# Nanobody substitutions at the surface of a DUF427 protein

The target is a DUF427 domain-containing protein, or possibly one domain of it. Its site spans strands and loops, with exposed aromatic side chains among charged ones.

Target sequence: MSTGHRITIEQGTEHVRVVRDGQTIAESHSPLLLRETGCPVRYYLPPEDVRTELLTPSDTSTHCPFKGDASYWSLAGAPDLVWAYPTPKAEVAQVKDHFCFYDTEVVAA

Starting nanobody: DVQLQASGGGSVQAGGSLRLSCVASQNIDDFATMGWYRQVPGSQRERVALIGKSSTDYAGSVEGRFTISRDNAKNSIYLQMNNLKPEDSAVYYCRARNQYDYWGQGTQVTVSS

A model of the two together, with the target as the first chain:
Amino acid sequence: MSTGHRITIEQGTEHVRVVRDGQTIAESHSPLLLRETGCPVRYYLPPEDVRTELLTPSDTSTHCPFKGDASYWSLAGAPDLVWAYPTPKAEVAQVKDHFCFYDTEVVAA
Amino acid sequence: DVQLQASGGGSVQAGGSLRLSCVASQNIDDFATMGWYRQVPGSQRERVALIGKSSTDYAGSVEGRFTISRDNAKNSIYLQMNNLKPEDSAVYYCRARNQYDYWGQGTQVTVSS
């Protein structure tokens, strides 16, 4: 890991939800919170909290030098709205196969 | 360091057209999704159009009037905006995403009736 770039992962208890076009795609009380230098907090969701039947695998892949290769899924034809790391680098192994969505919302109590 | 430079905004009469451009500082194949968002003062940025490697997505309010496209050789995406309406007036922002999220500076679009 480069000097000055930090990633931490903690088990969260926040209630988070992913909604698109009025439909709940994922909802969790057990998100992993990934904090990364220069980034907002990311919520990595366990697969059991995600309606994976609504996701279509994509050929899109991106590389992160700190986390590994991300695979992407699309929703209802909209491109690449969610990613996961099937083989994450050792330092972030906790996120393996957890889904991270753009535009995840924290539900207020 | 990813930089996105948006341009092409301006003033136009209702029914007119504009084409926005966004040039990235690196190969746009490095991103999963790029797109355009817009914001009027006092509101949150709203999605206008997204483009992935094999598909596009449009907000309902612009579908049929706006077309997003990409040119990998120029590291650019574009938004062709036709049949513009006064409610399309906003600052338009280019966005590029992989696991990181990058925004360009906005470009003002003003549509007069």

Numbering is sequential along each chain and follows no antibody scheme. All structures and effects on binding are computational predictions, not measurements.

Initially, the binder's CDR1 sets A32 against target Y72 and hydrogen-bonds through T33 to the target D80 backbone. In CDR2, D57 pairs with target R20. CDR3 residues R97 to Y100 meet target E36, C39, R42, T62, W83 and Y102. Each variant is compared with the incumbent, the best design so far.

## 1. F31→L and R95→K

Predicted binding is essentially unchanged, so the starting design stays. In CDR1, F31 only grazes target T62, and leucine finds no steady partner. In CDR3, K95 rests on target Y102, where arginine had no lasting contact. Salt bridges also form from binder R47 and D101 to target D21 and R42, respectively, without a net benefit.

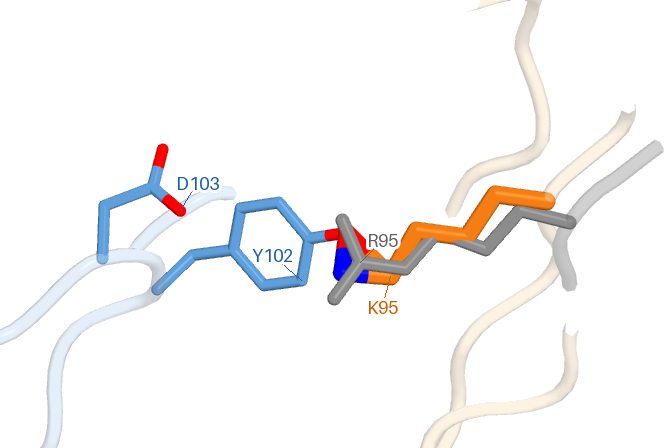
R95→K near target Y102 and D103, with the old side chain gray, the new one orange and target residues blue. The close-ups each come from a single predicted structure, whose polar contacts are dashed; the text goes by what most predictions agree on, which may be fewer bonds.

## 2. F31→Y and D57→E

This variant ranks higher and becomes the incumbent. Y31 makes no steady contact, while the longer E57 keeps the salt bridge to target R20 and the packing on A78. CDR3 rearranges: binder R95 and R97 pair with target D103, though contacts with target T62 and a hydrogen bond to E36 go. Neither substitution can be credited alone.

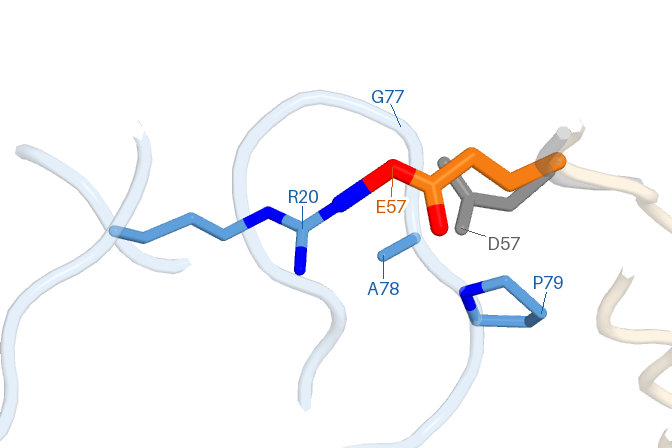
D57→E beside target R20, G77, A78 and P79.

## 3. G52→T

The predicted effect is negative. This CDR2 glycine lies just off target P79 and D80, and threonine packs against the proline. CDR3 gains contacts, but binder E57 loses target R20 and A78, and binder K53 leaves target T60. The added side chain probably pushes CDR2 out of place.

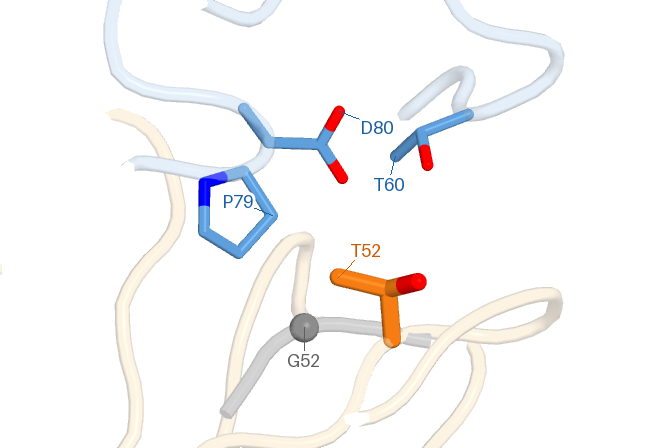
G52→T near target T60, P79 and D80.

## 4. T33→L and G52→T

Together these bring a large predicted loss. In the incumbent, T33 lies against target Y102 and G52 skims P79 and D80; the variant has no reliable docked arrangement. Since T52 alone costs less, leucine seems to add to the trouble, perhaps by crowding the same target loop.

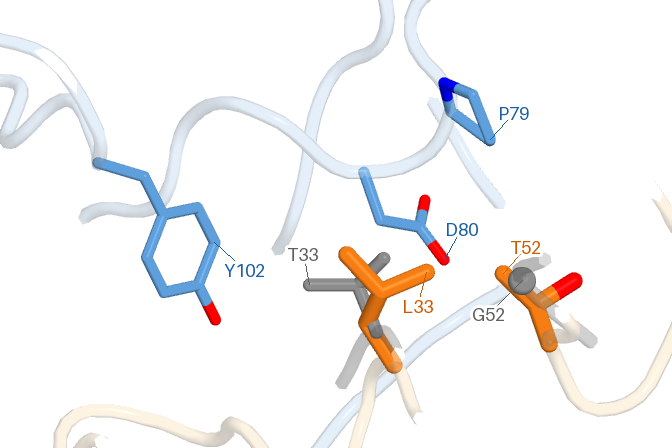
T33→L and G52→T with target P79, D80 and Y102.

## 5. T33→L and E57→D

Predicted binding is reduced. L33 keeps target Y102 and reaches P79, while binder L50 loses that proline, suggesting that the leucines compete for space. The shorter D57 still holds target R20 and A78. The cost cannot be divided between the substitutions.

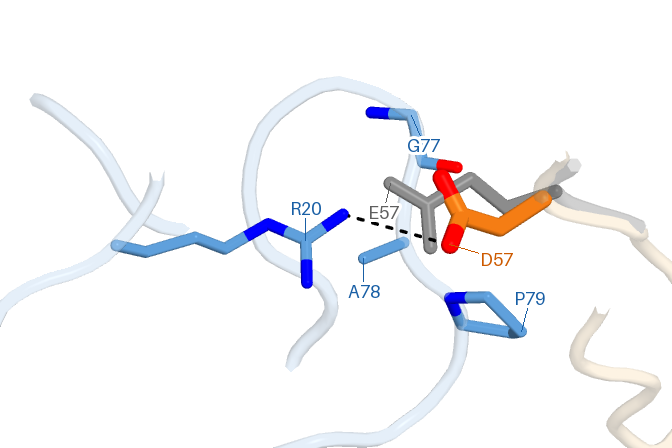
E57→D beside target R20, G77, A78 and P79.

## 6. D101→Q

Glutamine here is predicted to be damaging. D101 in CDR3 packs on target P40, near R42, whereas Q101 has no steady partner. Binder R95 and R97 also lose target D103, despite new packing elsewhere. A negative charge may help position the loop beside the target arginine.

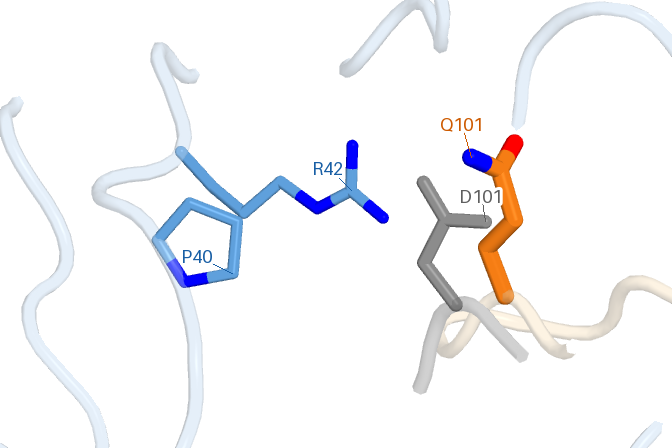
D101→Q near target P40 and R42.

## 7. Y100→N

This variant ranks far lower. The CDR3 tyrosine lies against target G38 and C39, and with asparagine the complex cannot be placed with confidence. A small amide presumably cannot replace the broad packing face of the ring.

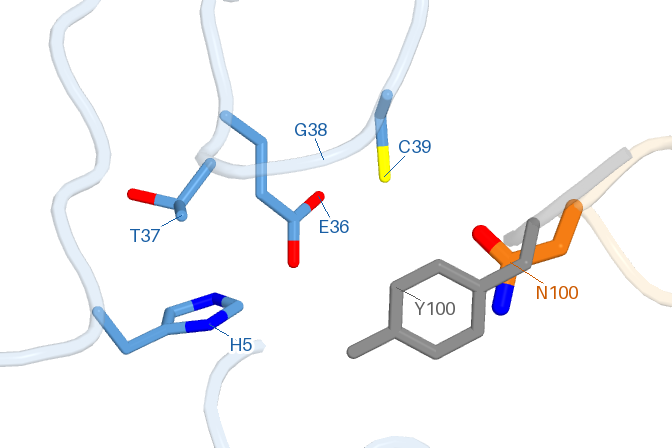
Y100→N with target H5, E36, T37, G38 and C39.

## 8. L50→F and G52→V

The predicted effect is strongly negative. Binder L50 packs on target P79, with G52 close by, and enlarging both leaves no dependable pose. Overcrowding around the proline is plausible, although the phenylalanine's own contribution is unknown.

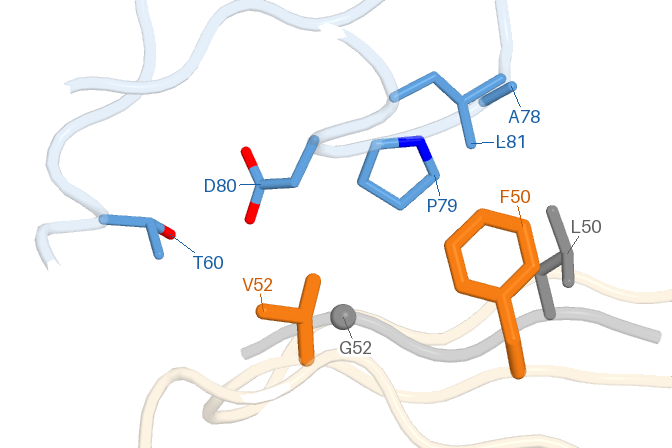
L50→F and G52→V near target T60, A78, P79, D80 and L81.

## 9. E57→Q

The result is a predicted loss. Glutamine retains the packing on target A78 but offers R20 a hydrogen bond in place of a salt bridge. Binder R95 and R97 also release target D103. Because the side chains are nearly the same size, the comparison points to the value of the charge.

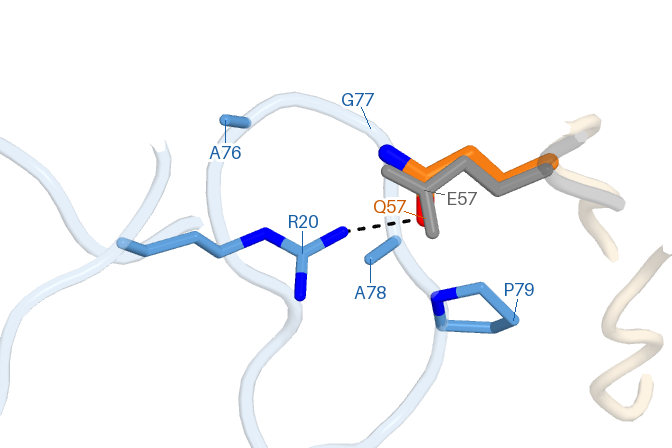
E57→Q beside target R20, A76, G77, A78 and P79.

## 10. K53→H

Histidine ranks lower. Both it and lysine pack on target T60 from CDR2, so the local contact does not explain the result. Farther away, binder R95 loses target D103, and binder Y100 trades target G38 for E36.

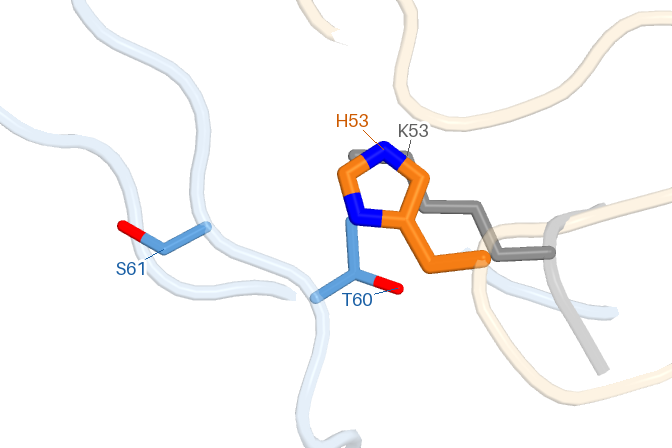
K53→H near target T60 and S61.

## 11. E57→D and Y100→D

Predicted binding is sharply reduced, and no credible pose remains to compare with E57 on target R20 and Y100 on G38 and C39. Other designs dock with D57, so suspicion falls on position 100. Aspartate removes the ring and would bring a like charge near target E36.

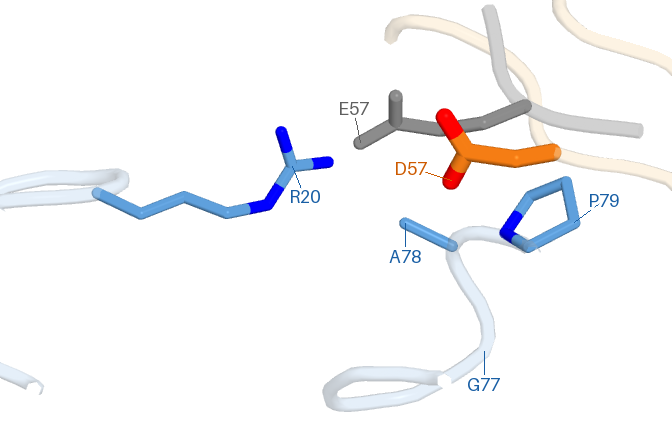
E57→D with target R20, G77, A78 and P79.

## 12. G52→W

Tryptophan gives a large predicted loss, leaving the docking uncertain. Glycine sits close to target P79 and D80, where even threonine is unfavorable. An indole is probably far too bulky for that gap.

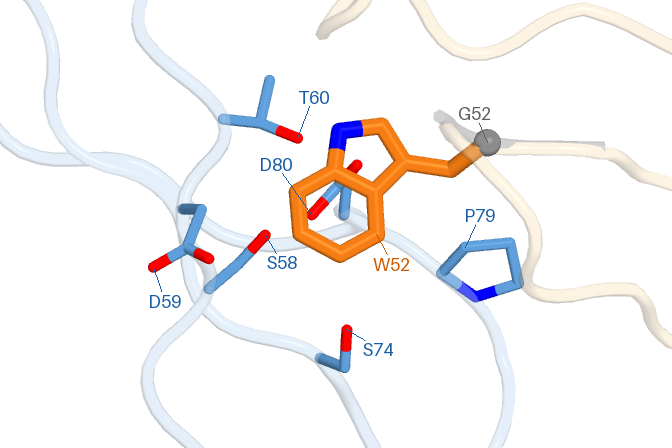
G52→W laid onto the earlier design's pose, near target S58, D59, T60, S74, P79 and D80.

## 13. A32→M

Methionine is predicted to be severely damaging. The alanine methyl in CDR1 rests on target Y72, and the longer side chain yields no trustworthy pose. The ring likely leaves room for little more than a methyl.

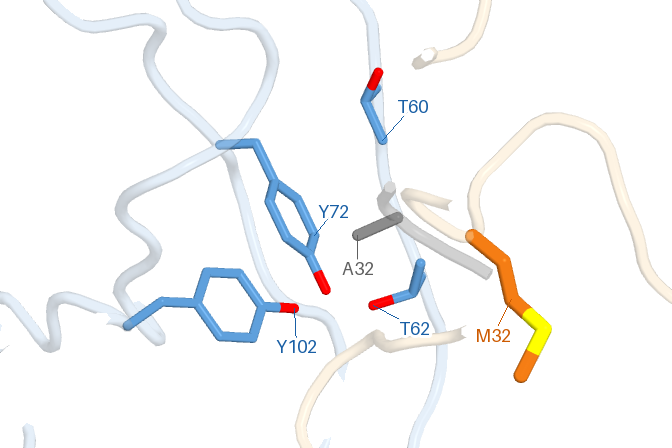
A32→M among target T60, T62, Y72 and Y102.

## 14. R97→M and D101→E

Predicted binding is improved, making this the incumbent. M97 gives up the salt bridge to target D103 but keeps the packing on Y102, which suits its flexible, nonpolar chain. E101 exchanges packing on target P40 for a salt bridge to R42, plausibly through its extra reach.

Elsewhere, binder T33 bonds to the target P79 backbone, R47 pairs with target D21, and L50 meets target L81, while some packing on target T60, G38 and C39 goes. The gain belongs to the two substitutions jointly.

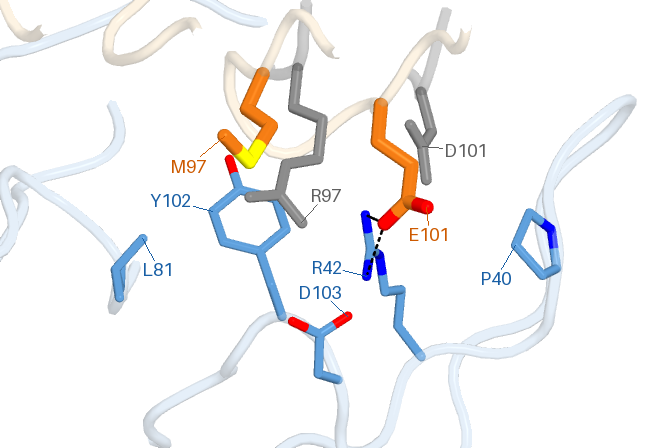
R97→M and D101→E with target P40, R42, L81, Y102 and D103.

## 15. S55→G

Glycine is predicted to be advantageous and is carried forward. Like serine, it only brushes target P79, and the contact gained is a distant backbone hydrogen bond from binder Y100 to target Y102. Greater freedom in the CDR2 backbone may help, but the local contacts offer no explanation.

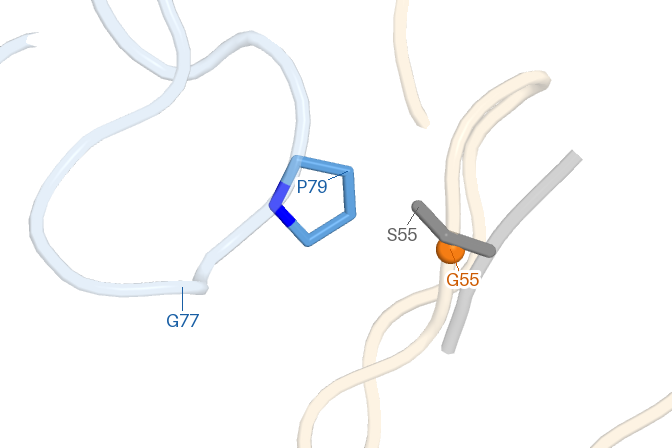
S55→G near target G77 and P79.

## 16. M97→Y

This variant ranks lower. Tyrosine packs on target Y102, as methionine does. The salt bridge from binder E101 to target R42, no longer steady in the incumbent, reappears without offsetting the loss. The contacts leave the cause unclear, though a rigid ring may fit less readily than a flexible chain.

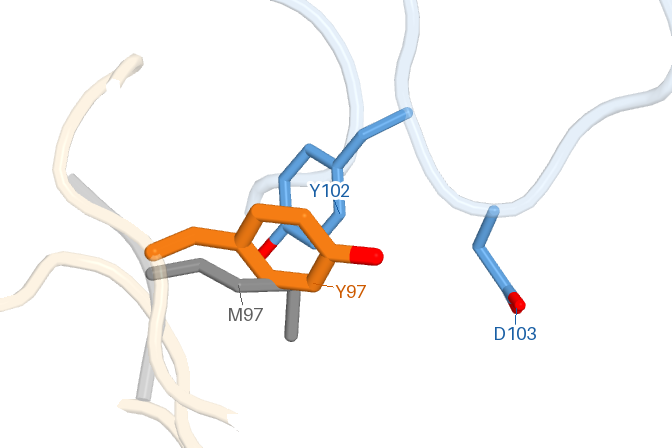
M97→Y beside target Y102 and D103.

## 17. G55→E and N98→D

The pair is predicted to be tolerated, with no clear gain, so the incumbent stays. E55 packs on target P79. In CDR3, D98 keeps target T62 and the backbone hydrogen bond to Y72 but loses the one to Y102. Binder Q99 and E101 gain target K67 and R42, respectively, while binder T33 and Y100 lose backbone bonds. These changes may roughly cancel.

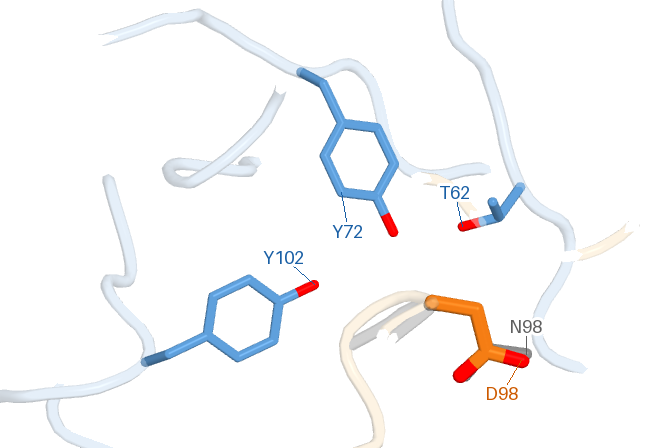
N98→D with target T62, Y72 and Y102.

## The resulting design

The best design is variant 15, carrying F31→Y, S55→G, D57→E, R97→M and D101→E. It ranks far higher than the start, and its predicted interface is moderately confident.

Final nanobody: DVQLQASGGGSVQAGGSLRLSCVASQNIDDYATMGWYRQVPGSQRERVALIGKSGTEYAGSVEGRFTISRDNAKNSIYLQMNNLKPEDSAVYYCRAMNQYEYWGQGTQVTVSS

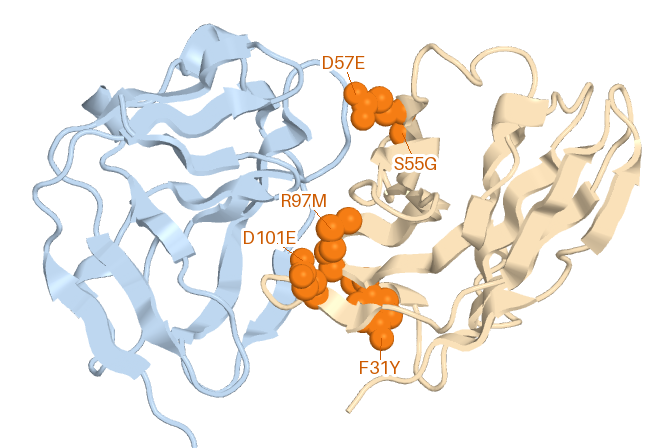
The final complex, with the target pale blue, the binder pale orange and side chains that differ from the start as orange spheres.

## What the predictions favor

CDR3 carries much of the modelled interface. Binder N98 to Y100 make backbone hydrogen bonds to target R42, Y72 and Y102, with Q99 also packing on target W83. The predictions favor tyrosine at 100, packing on target E36, C39 and C64 and hydrogen-bonding to E36 and K67. A flexible chain such as methionine suits 97, against target Y102.

Charge is best matched by glutamate at binder 57, facing target R20, and an acid at 101, near R42, although the latter salt bridge is intermittent. Binder R95 pairs with target D103, and framework Y37 and R47 engage target D103 and D21, respectively.

Close approaches favor small binder residues: alanine at 32 against target Y72, and glycine at 52 beside the P79 loop, which T33 and L50 also hold. Glycine is preferred to serine at 55, though that position seems more permissive. The changes to avoid are added bulk at 32 and 52, and probably 33; small polar residues at 100; glutamine at 57 or 101; histidine at 53; and tyrosine at 97.